Student: What is the target, and how does the starting design sit on it?

Tutor: It is a copper-binding MbnP-like domain-containing protein from Flavobacterium album, possibly just one domain. Every structure and binding outcome here is computed, not measured.

Target: MYLSGLCFYDKGKKVYEAPNSYYLLDINDTASLNRQLEIPEGLTYDEIRFLFGIDDTTNNEGIGSGDLDPSKGMYWAWQTGYINMKLEGATKSGKEFQFHLGGFLKPYSSFHELRFKTATRDLLEINIDIEKFVNSFSFRDIPMIMSPGEKAVLLSQKAALMFSLL

Student: Here is the starting nanobody: QVKLQESGGGLVQPGESLTLSCAVSVRSFSDLRLGWYRQAPGKQREMVASILGDHVINYLDSVKGRFTVSRDNTKNTVKLQMNSLKPEDTAIYYCNAVRLEGFDSTDYWGQGTQVTVSS

Predicted starting complex, target first:
């Protein structure tokens, strides 16, 4: 999944924007789950803000590099854009499911701004509760979600509820 | 059945502030996505602000930094604090609630409250 656009706020004003902050998180790649960021010395803040997903501006700029490299498997061909979250698996009964949640064009935008109150600290620890997402729907009638659309938007909203700041 | 009742609209001068409030009659308020939409005469209804859970918050670009959406899960209310009001903010403001169930959603709407910013 992608997190992006990390910004630091104090009393409602942006006090720092992390440069080139695009993070492709992969549960099978431990290094992807631990990121280091240099911030200005003496910076104080009371809130962080970032995106779940990749925004329309970045999508409109085309193919990126690094974590945005299409070889990472998180980009749809023919300019459909970045996939914000892939969740693939099978039920206990062996029914396979694939959720590829993407889209950046209204009304099918599947990226969401997240805001967390926090004191200034050296370690930001974000919890991603995948069970909370999976338990929010029935697997009996699971659609395949492989393109932008109403269901991709709906599931991306439910997925945004996985996040909490520890 | 979900019922939404807006209040707090009125006539104000440019630069003044208003607080809109919406009382939501429902058993599972904390599970709803809540928001405010507006519609000016001759224009399409547009999202002004939305809040899902405590941390998923969105604003219309033209109101960012001036408007603040908040929810009170103990009073079943959603509020819109509108600061530095401009004539362009004149519209009927609607409270919206969305229940996200399975792979579907259900929208609920208030009757609307008029906000007028004199020129």
């Amino acid at each position: 999944m992608y997190l992006s656009g990390l910004c630091f706020y104090d009393k409602g004003k942006k006090v720092y924007e992390a440069p080139n902050s695009y993070y492709l998180l992969d549960i099978n790649d431990t290094a992807s789950l631990n990121r280091q960021l240099e911030i200005p010395e003496g910076l104080t803040y009371d809130e962080i803000r970032f995106l779940f997903g990749i925004d329309d501006t970045t999508n409109n700029e085309g193919i990126g590099s690094g974590d945005l490299d299409p070889s990472k498997g998180m980009y749809w061909a023919w300019q459909t854009g970045y996939i914000n979250m892939k969740l693939e698996g099978a039920t206990k009964s062996g029914k396979e499911f694939q959720f590829h949640l993407g889209g950046f064009l209204k009304p099918y935008s599947s990226f969401h701004e997240l805001r967390f109150k926090t004191a200034t600290r050296d370690l930001l620890e974000i919890n991603i509760d995948i069970e909370k997402f999976v338990n929010s729907f029935s697997f009996r009638d699971i659609p395949m979600i492989m393109s932008p659309g109403e269901k991709a938007v709906l599931l991306s909203q439910k997925a945004a509820l996985m996040f909490s700041l520890l | 059945q979900v019922k939404l009742q807006e209040s707090g609209g009125g006539l104000v001068q440019p630069g003044e502030s208003l607080t809109l409030s919406c009382a939501v009659s429902v058993r599972s308020f904390s599970d709803l996505r809540l928001g405010w939409y507006r519609q000016a005469p001759g224009k399409q209804r547009e999202m002004v602000a939305s809040i899902l859970g405590d941390h998923v918050i969105n604003y219309l670009d033209s109101v960012k930094g001036r408007f603040t959406v908040s929810r009170d899960n103990t009073k079943n209310t959603v509020k819109l604090q509108m600061n530095s009001l401009k004539p362009e903010d004149t519209a009927i403001y609607y409270c919206n609630a969305v229940r996200l169930e399975g792979f579907d959603s259900t929208d609920y709407w208030g009757q609307g409250t008029q906000v007028t910013v004199s020129s």

Tutor: Numbering is sequential along each chain, not an antibody scheme. In CDR2, His55 and Ile57 make backbone hydrogen bonds with Arg115 and Glu113 on a target strand, while Leu52 and Val56 add packing. CDR1's Arg33 hydrogen-bonds to the target's Gln157. In CDR3, Leu100 rests on a target helix, and Phe103 fills a hydrophobic pocket formed by the target's Phe99, Phe137, Ile142, Pro143 and Leu155.

Student: What does a first round with L52Q, V56E and D104Y do?

Tutor: The predicted effect is strongly negative, and no reliable pose emerges. Leu52 lay against the target's Gln157 and Leu161, and Val56 against its His112, Leu114 and Ala160. Polar replacements probably suit this largely greasy surface poorly, though D104Y could contribute. The start remains our template, the best design so far.

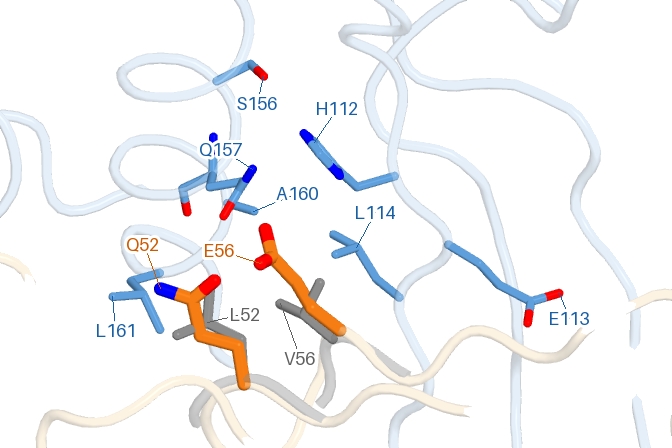
V56E and L52Q overlaid on the earlier pose near the target's Leu114 and Leu161, with old side chains gray, new ones orange and target residues blue. The close-ups each come from a single predicted structure, whose polar contacts are dashed; the discussion ignores those that don't recur across predictions.

Student: How about L100Y with G102D?

Tutor: This pair ranks higher and becomes the template. Tyr100 keeps leucine's packing on the target's Leu154 and Lys158 and adds a hydrogen bond to Gln157. Where glycine only grazed the target, Asp102 hydrogen-bonds to its Ser138 and, through the backbone, Lys158. Either mutation could explain the gain.

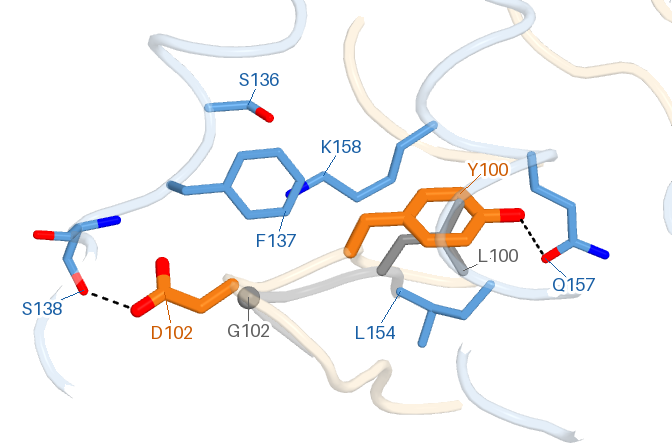
G102D and L100Y beside the target's Ser138, Gln157 and Lys158.

Student: And L52M with Y100W?

Tutor: That variant is predicted to bind more weakly. Met52 loses leucine's contact with the target's Leu161. Trp100 covers the same helix residues as tyrosine but drops the bond to the target's Gln157. Both losses may matter, and neither mutation is kept.

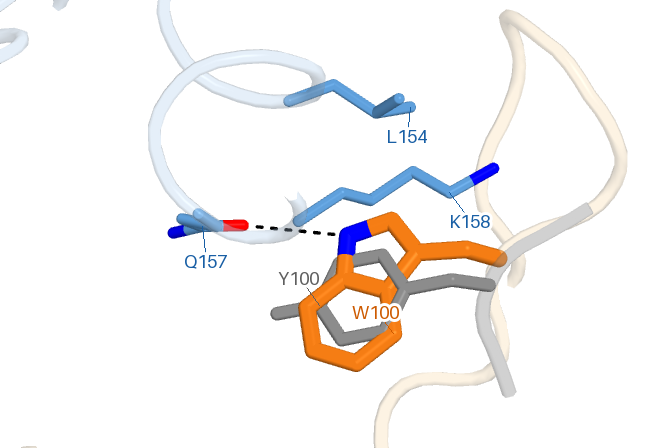
Y100W with the target's Leu154, Gln157 and Lys158.

Student: What about Y100W, D102Y and F103D together?

Tutor: They rank far lower. Asp103 forms a salt bridge with the target's Lys151, but abandons the pocket, and the binder's Asp104 loses its own bridge to that lysine. Tyr102 and Trp100 still pack but shed hydrogen bonds. A new charge pair seems poor compensation for a buried ring.

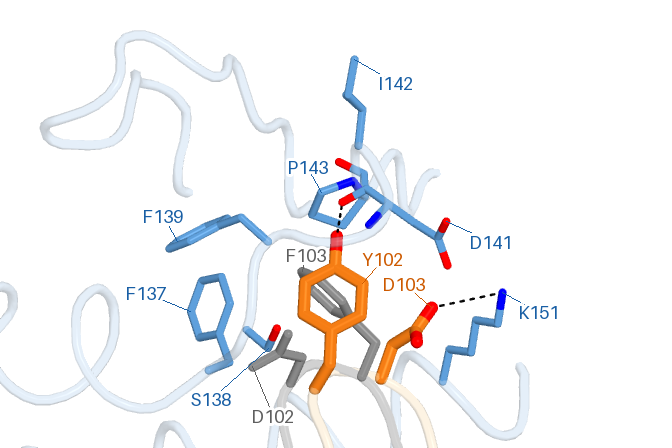
D102Y and F103D near the target's Phe137, Ser138 and Lys151.

Student: What happens with L52I and H55G?

Tutor: We get a much poorer predicted binder. Ile52 keeps leucine's contacts, so suspicion falls on Gly55. It retains the backbone bond to the target's Arg115, but loses histidine's packing on Leu114, Phe116 and Phe163 and its bonds to the backbone of Ala160 and Phe163.

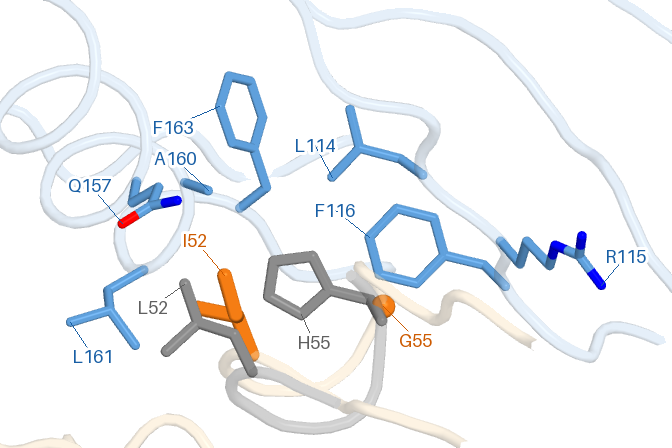
H55G and L52I around the target's Arg115, Phe116 and Leu161.

Student: Take R33I, Y59N and F103T.

Tutor: The ranking falls sharply, with no dependable pose. In the template, Arg33 and Tyr59 only brush the target, whereas Phe103 is embedded in it. Threonine is probably too small and polar for that pocket, although the other mutations may share the blame.

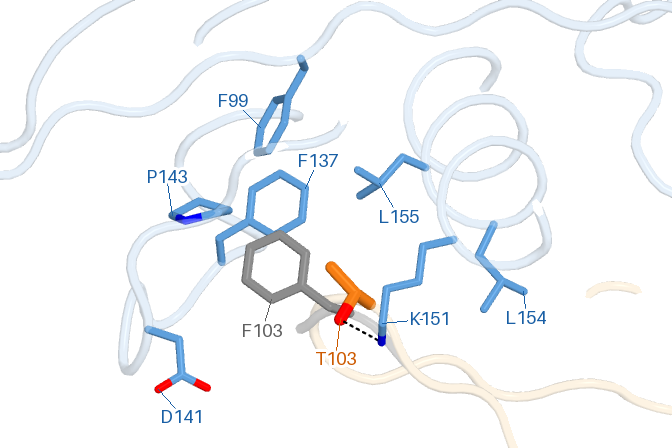
F103T among the target's Phe99, Phe137 and Leu155.

Student: How do V56P and F103I fare?

Tutor: Their predicted effect is heavily negative, and the binder finds no convincing placement. Isoleucine is hydrophobic but may not fill the space of a flat ring. Pro56 could also distort the CDR2 backbone along the target strand, so the cause stays open.

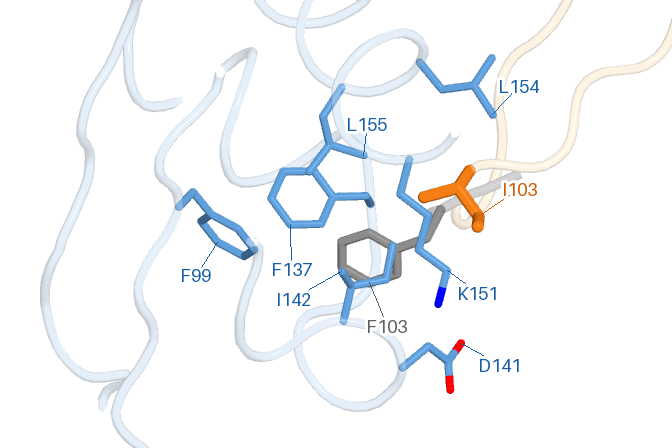
F103I near the target's Phe137, Ile142 and Leu155.

Student: And G53L, D54S and F103K?

Tutor: This design ranks far lower, without a trustworthy pose. Gly53 and Asp54 had only glancing contact with the target's Leu161 and Arg115. Lys103 would bring charge into the hydrophobic pocket, close to the target's Lys151, a plausible but unproven cause.

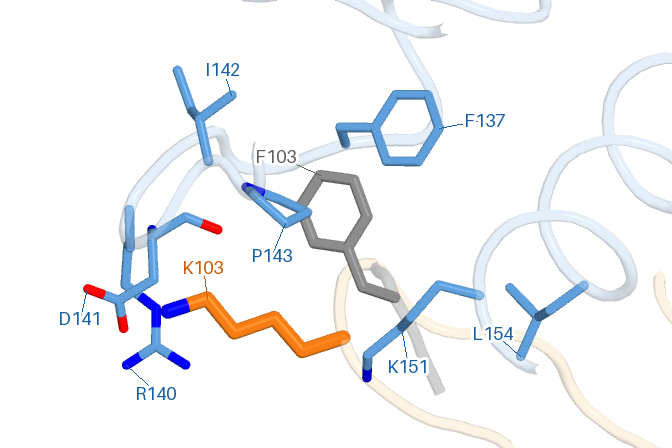
F103K overlaid on the earlier pose near the target's Phe137, Pro143 and Lys151.

Student: What comes of H55V, Y100F and D102G?

Tutor: Predicted binding is much weaker. Val55 still touches the target's Arg115 and Phe116 but cannot make histidine's side-chain hydrogen bonds. Phe100 lacks the hydroxyl that reached the target's Gln157, and Gly102 lets go of its Ser138. The losses may add up.

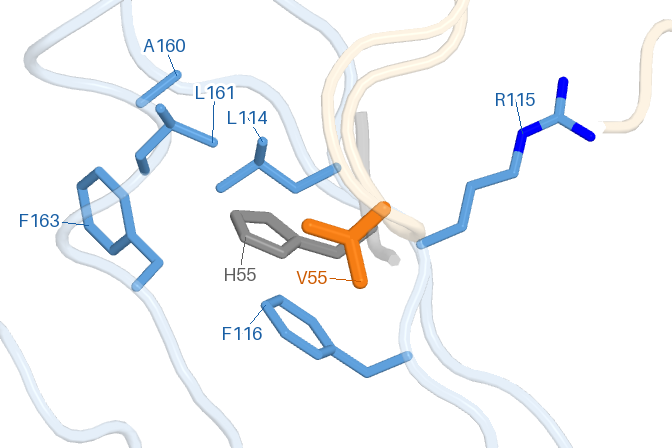
H55V beside the target's Arg115, Phe116 and Phe163.

Student: Suppose we make I57V, D102L and F103Y.

Tutor: The result is a far poorer predicted binder. Val57 still lies along the target strand. Leu102, however, gives up the target's Ser138 and takes over Phe137, Pro143 and Leu155, previously contacted by Phe103. Tyr103 shifts toward the target's Asp141 and Lys151. The two neighbours appear to compete for one pocket.

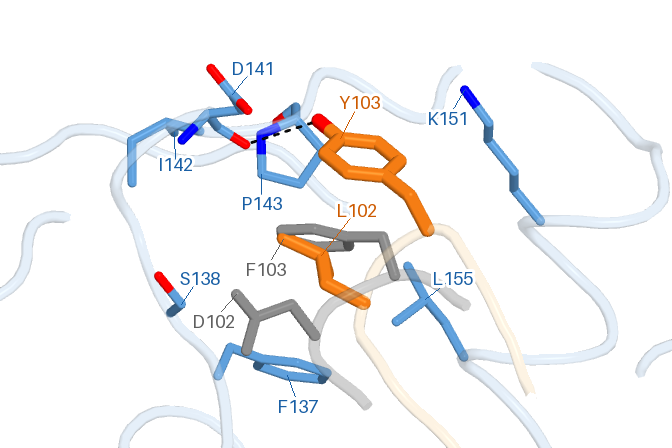
F103Y and D102L around the target's Phe137, Asp141 and Pro143.

Student: What about G53D, V56L and Y100V?

Tutor: They rank much lower, and the pose is uncertain. Valine would have less reach than Tyr100 across the target's Leu154, Gln157 and Lys158, while larger residues at binder positions 53 and 56 might crowd CDR2. No reliable contacts distinguish these explanations.

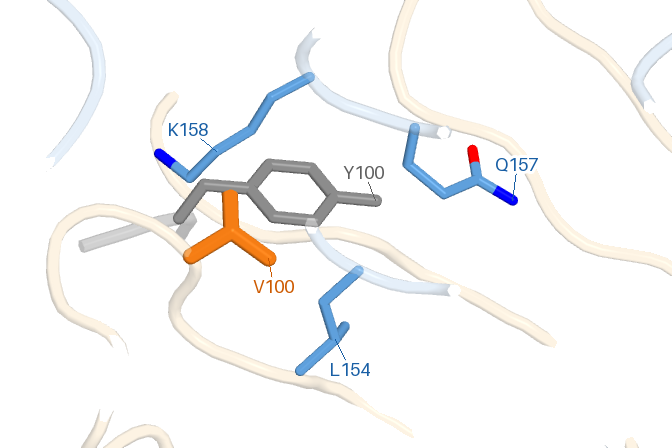
Y100V against the target's Leu154, Gln157 and Lys158.

Student: How does the set N58Q, F103Y and D104E do?

Tutor: It is predicted to bind more tightly, and all three enter the template. Tyr103 keeps phenylalanine's pocket contacts and adds a hydrogen bond to the backbone of the target's Ser138, though Asp102 loses one bond to that serine. Glu104 preserves the salt bridge to the target's Lys151, and position 58 still makes no steady contact.

Student: Why does tyrosine sit differently than before?

Tutor: Probably because its neighbour is Asp102, which leaves the pocket free where leucine intruded. Neither round isolates that effect.

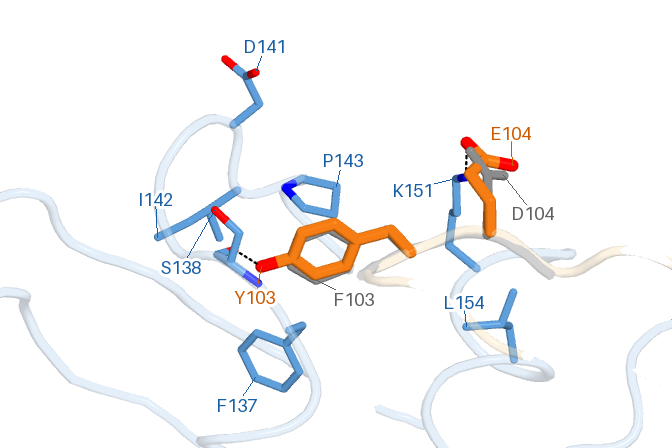
F103Y and D104E with the target's Phe137, Ser138 and Lys151.

Student: What of I57V, Y100L and E101R?

Tutor: The predicted effect is positive, making this the new template. Val57 keeps its backbone bond to the target's Glu113 and now packs against it too. Arg101 gains a backbone hydrogen bond to the target's Lys158, where glutamate had no steady contact. Yet Leu100 loses the bond to the target's Gln157, and His55 trades its bonds to Ala160 and Phe163 for another to Arg115. The contacts alone don't explain the gain.

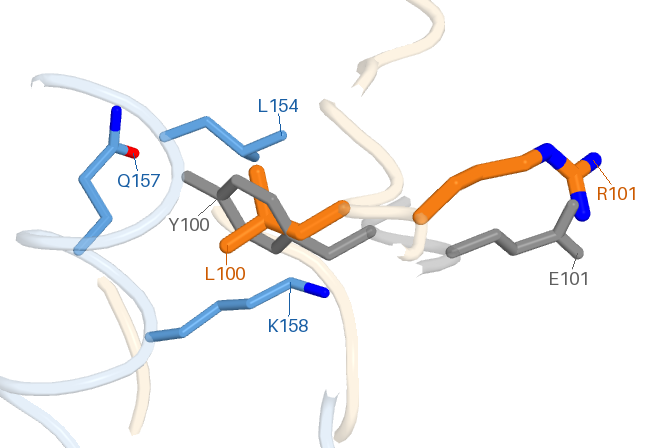
Y100L and E101R by the target's Leu154, Gln157 and Lys158.

Student: And V57M, Y59L and Y103D?

Tutor: That combination ranks far lower. Met57 loses the backbone bond to the target's Glu113, and Leu59 no longer touches its Arg115. Asp103 leaves the pocket, pairing with the target's Arg140 but approaching the like-charged Asp141. Both anchoring regions seem disrupted.

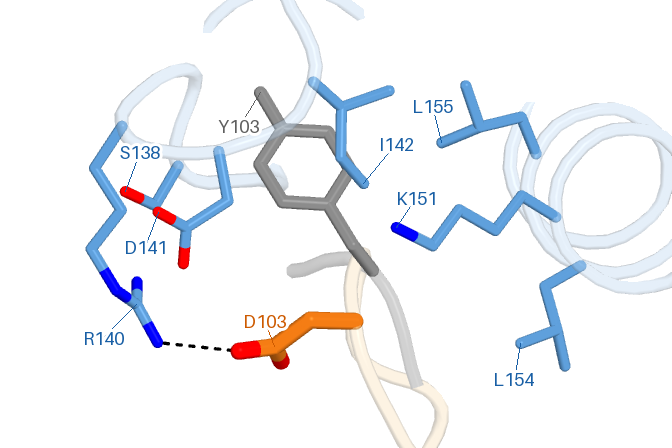
Y103D near the target's Arg140, Asp141 and Ile142.

Student: What follows from Q58I, R101L and Y103N?

Tutor: A much poorer predicted binder, with no credible pose. Gln58 had no steady contact and Arg101 bonded through its backbone, so the likeliest cause is replacing the pocket-filling Tyr103 with small, polar asparagine.

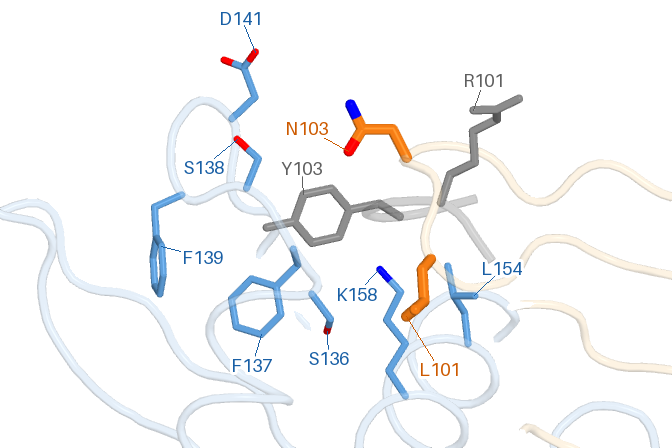
Y103N and R101L overlaid on the earlier pose near the target's Phe137, Ser138 and Lys158.

Student: Which design is best overall?

Tutor: The round 13 template, which ranks far higher than the start and has a confidently predicted interface. It carries I57V, N58Q, E101R, G102D, F103Y and D104E, with position 100 back to leucine.

Its sequence is: QVKLQESGGGLVQPGESLTLSCAVSVRSFSDLRLGWYRQAPGKQREMVASILGDHVVQYLDSVKGRFTVSRDNTKNTVKLQMNSLKPEDTAIYYCNAVRLRDYESTDYWGQGTQVTVSS

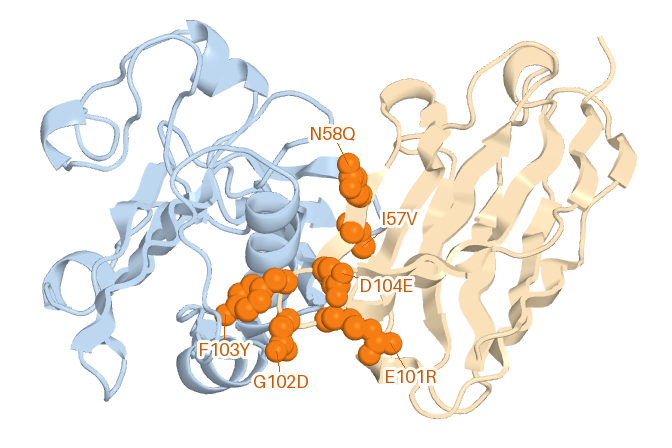
The whole final complex, with the target pale blue, the binder pale orange and side chains that differ from the start as orange spheres.

Student: So what does this target want from a binder?

Tutor: The predictions favor an aromatic ring at binder position 103, phenylalanine or tyrosine, against the target's Phe137, Ile142, Pro143 and Leu155. Beside it, they favor Asp102 bonding to the target's Ser138, and leucine or tyrosine at 100 covering its Leu154 and Lys158.

In CDR2, they favor His55 and a branched valine or isoleucine at 57 pairing with the target strand, supported by hydrophobic Leu52 and Val56. Arg101 and an acidic residue at 104 accompany the best design, with less clear roles.

They argue against non-aromatic residues at 103, a bulky hydrophobic rival at 102, and replacing His55 or Val56. Since the mutations always came in groups, each preference is an inference.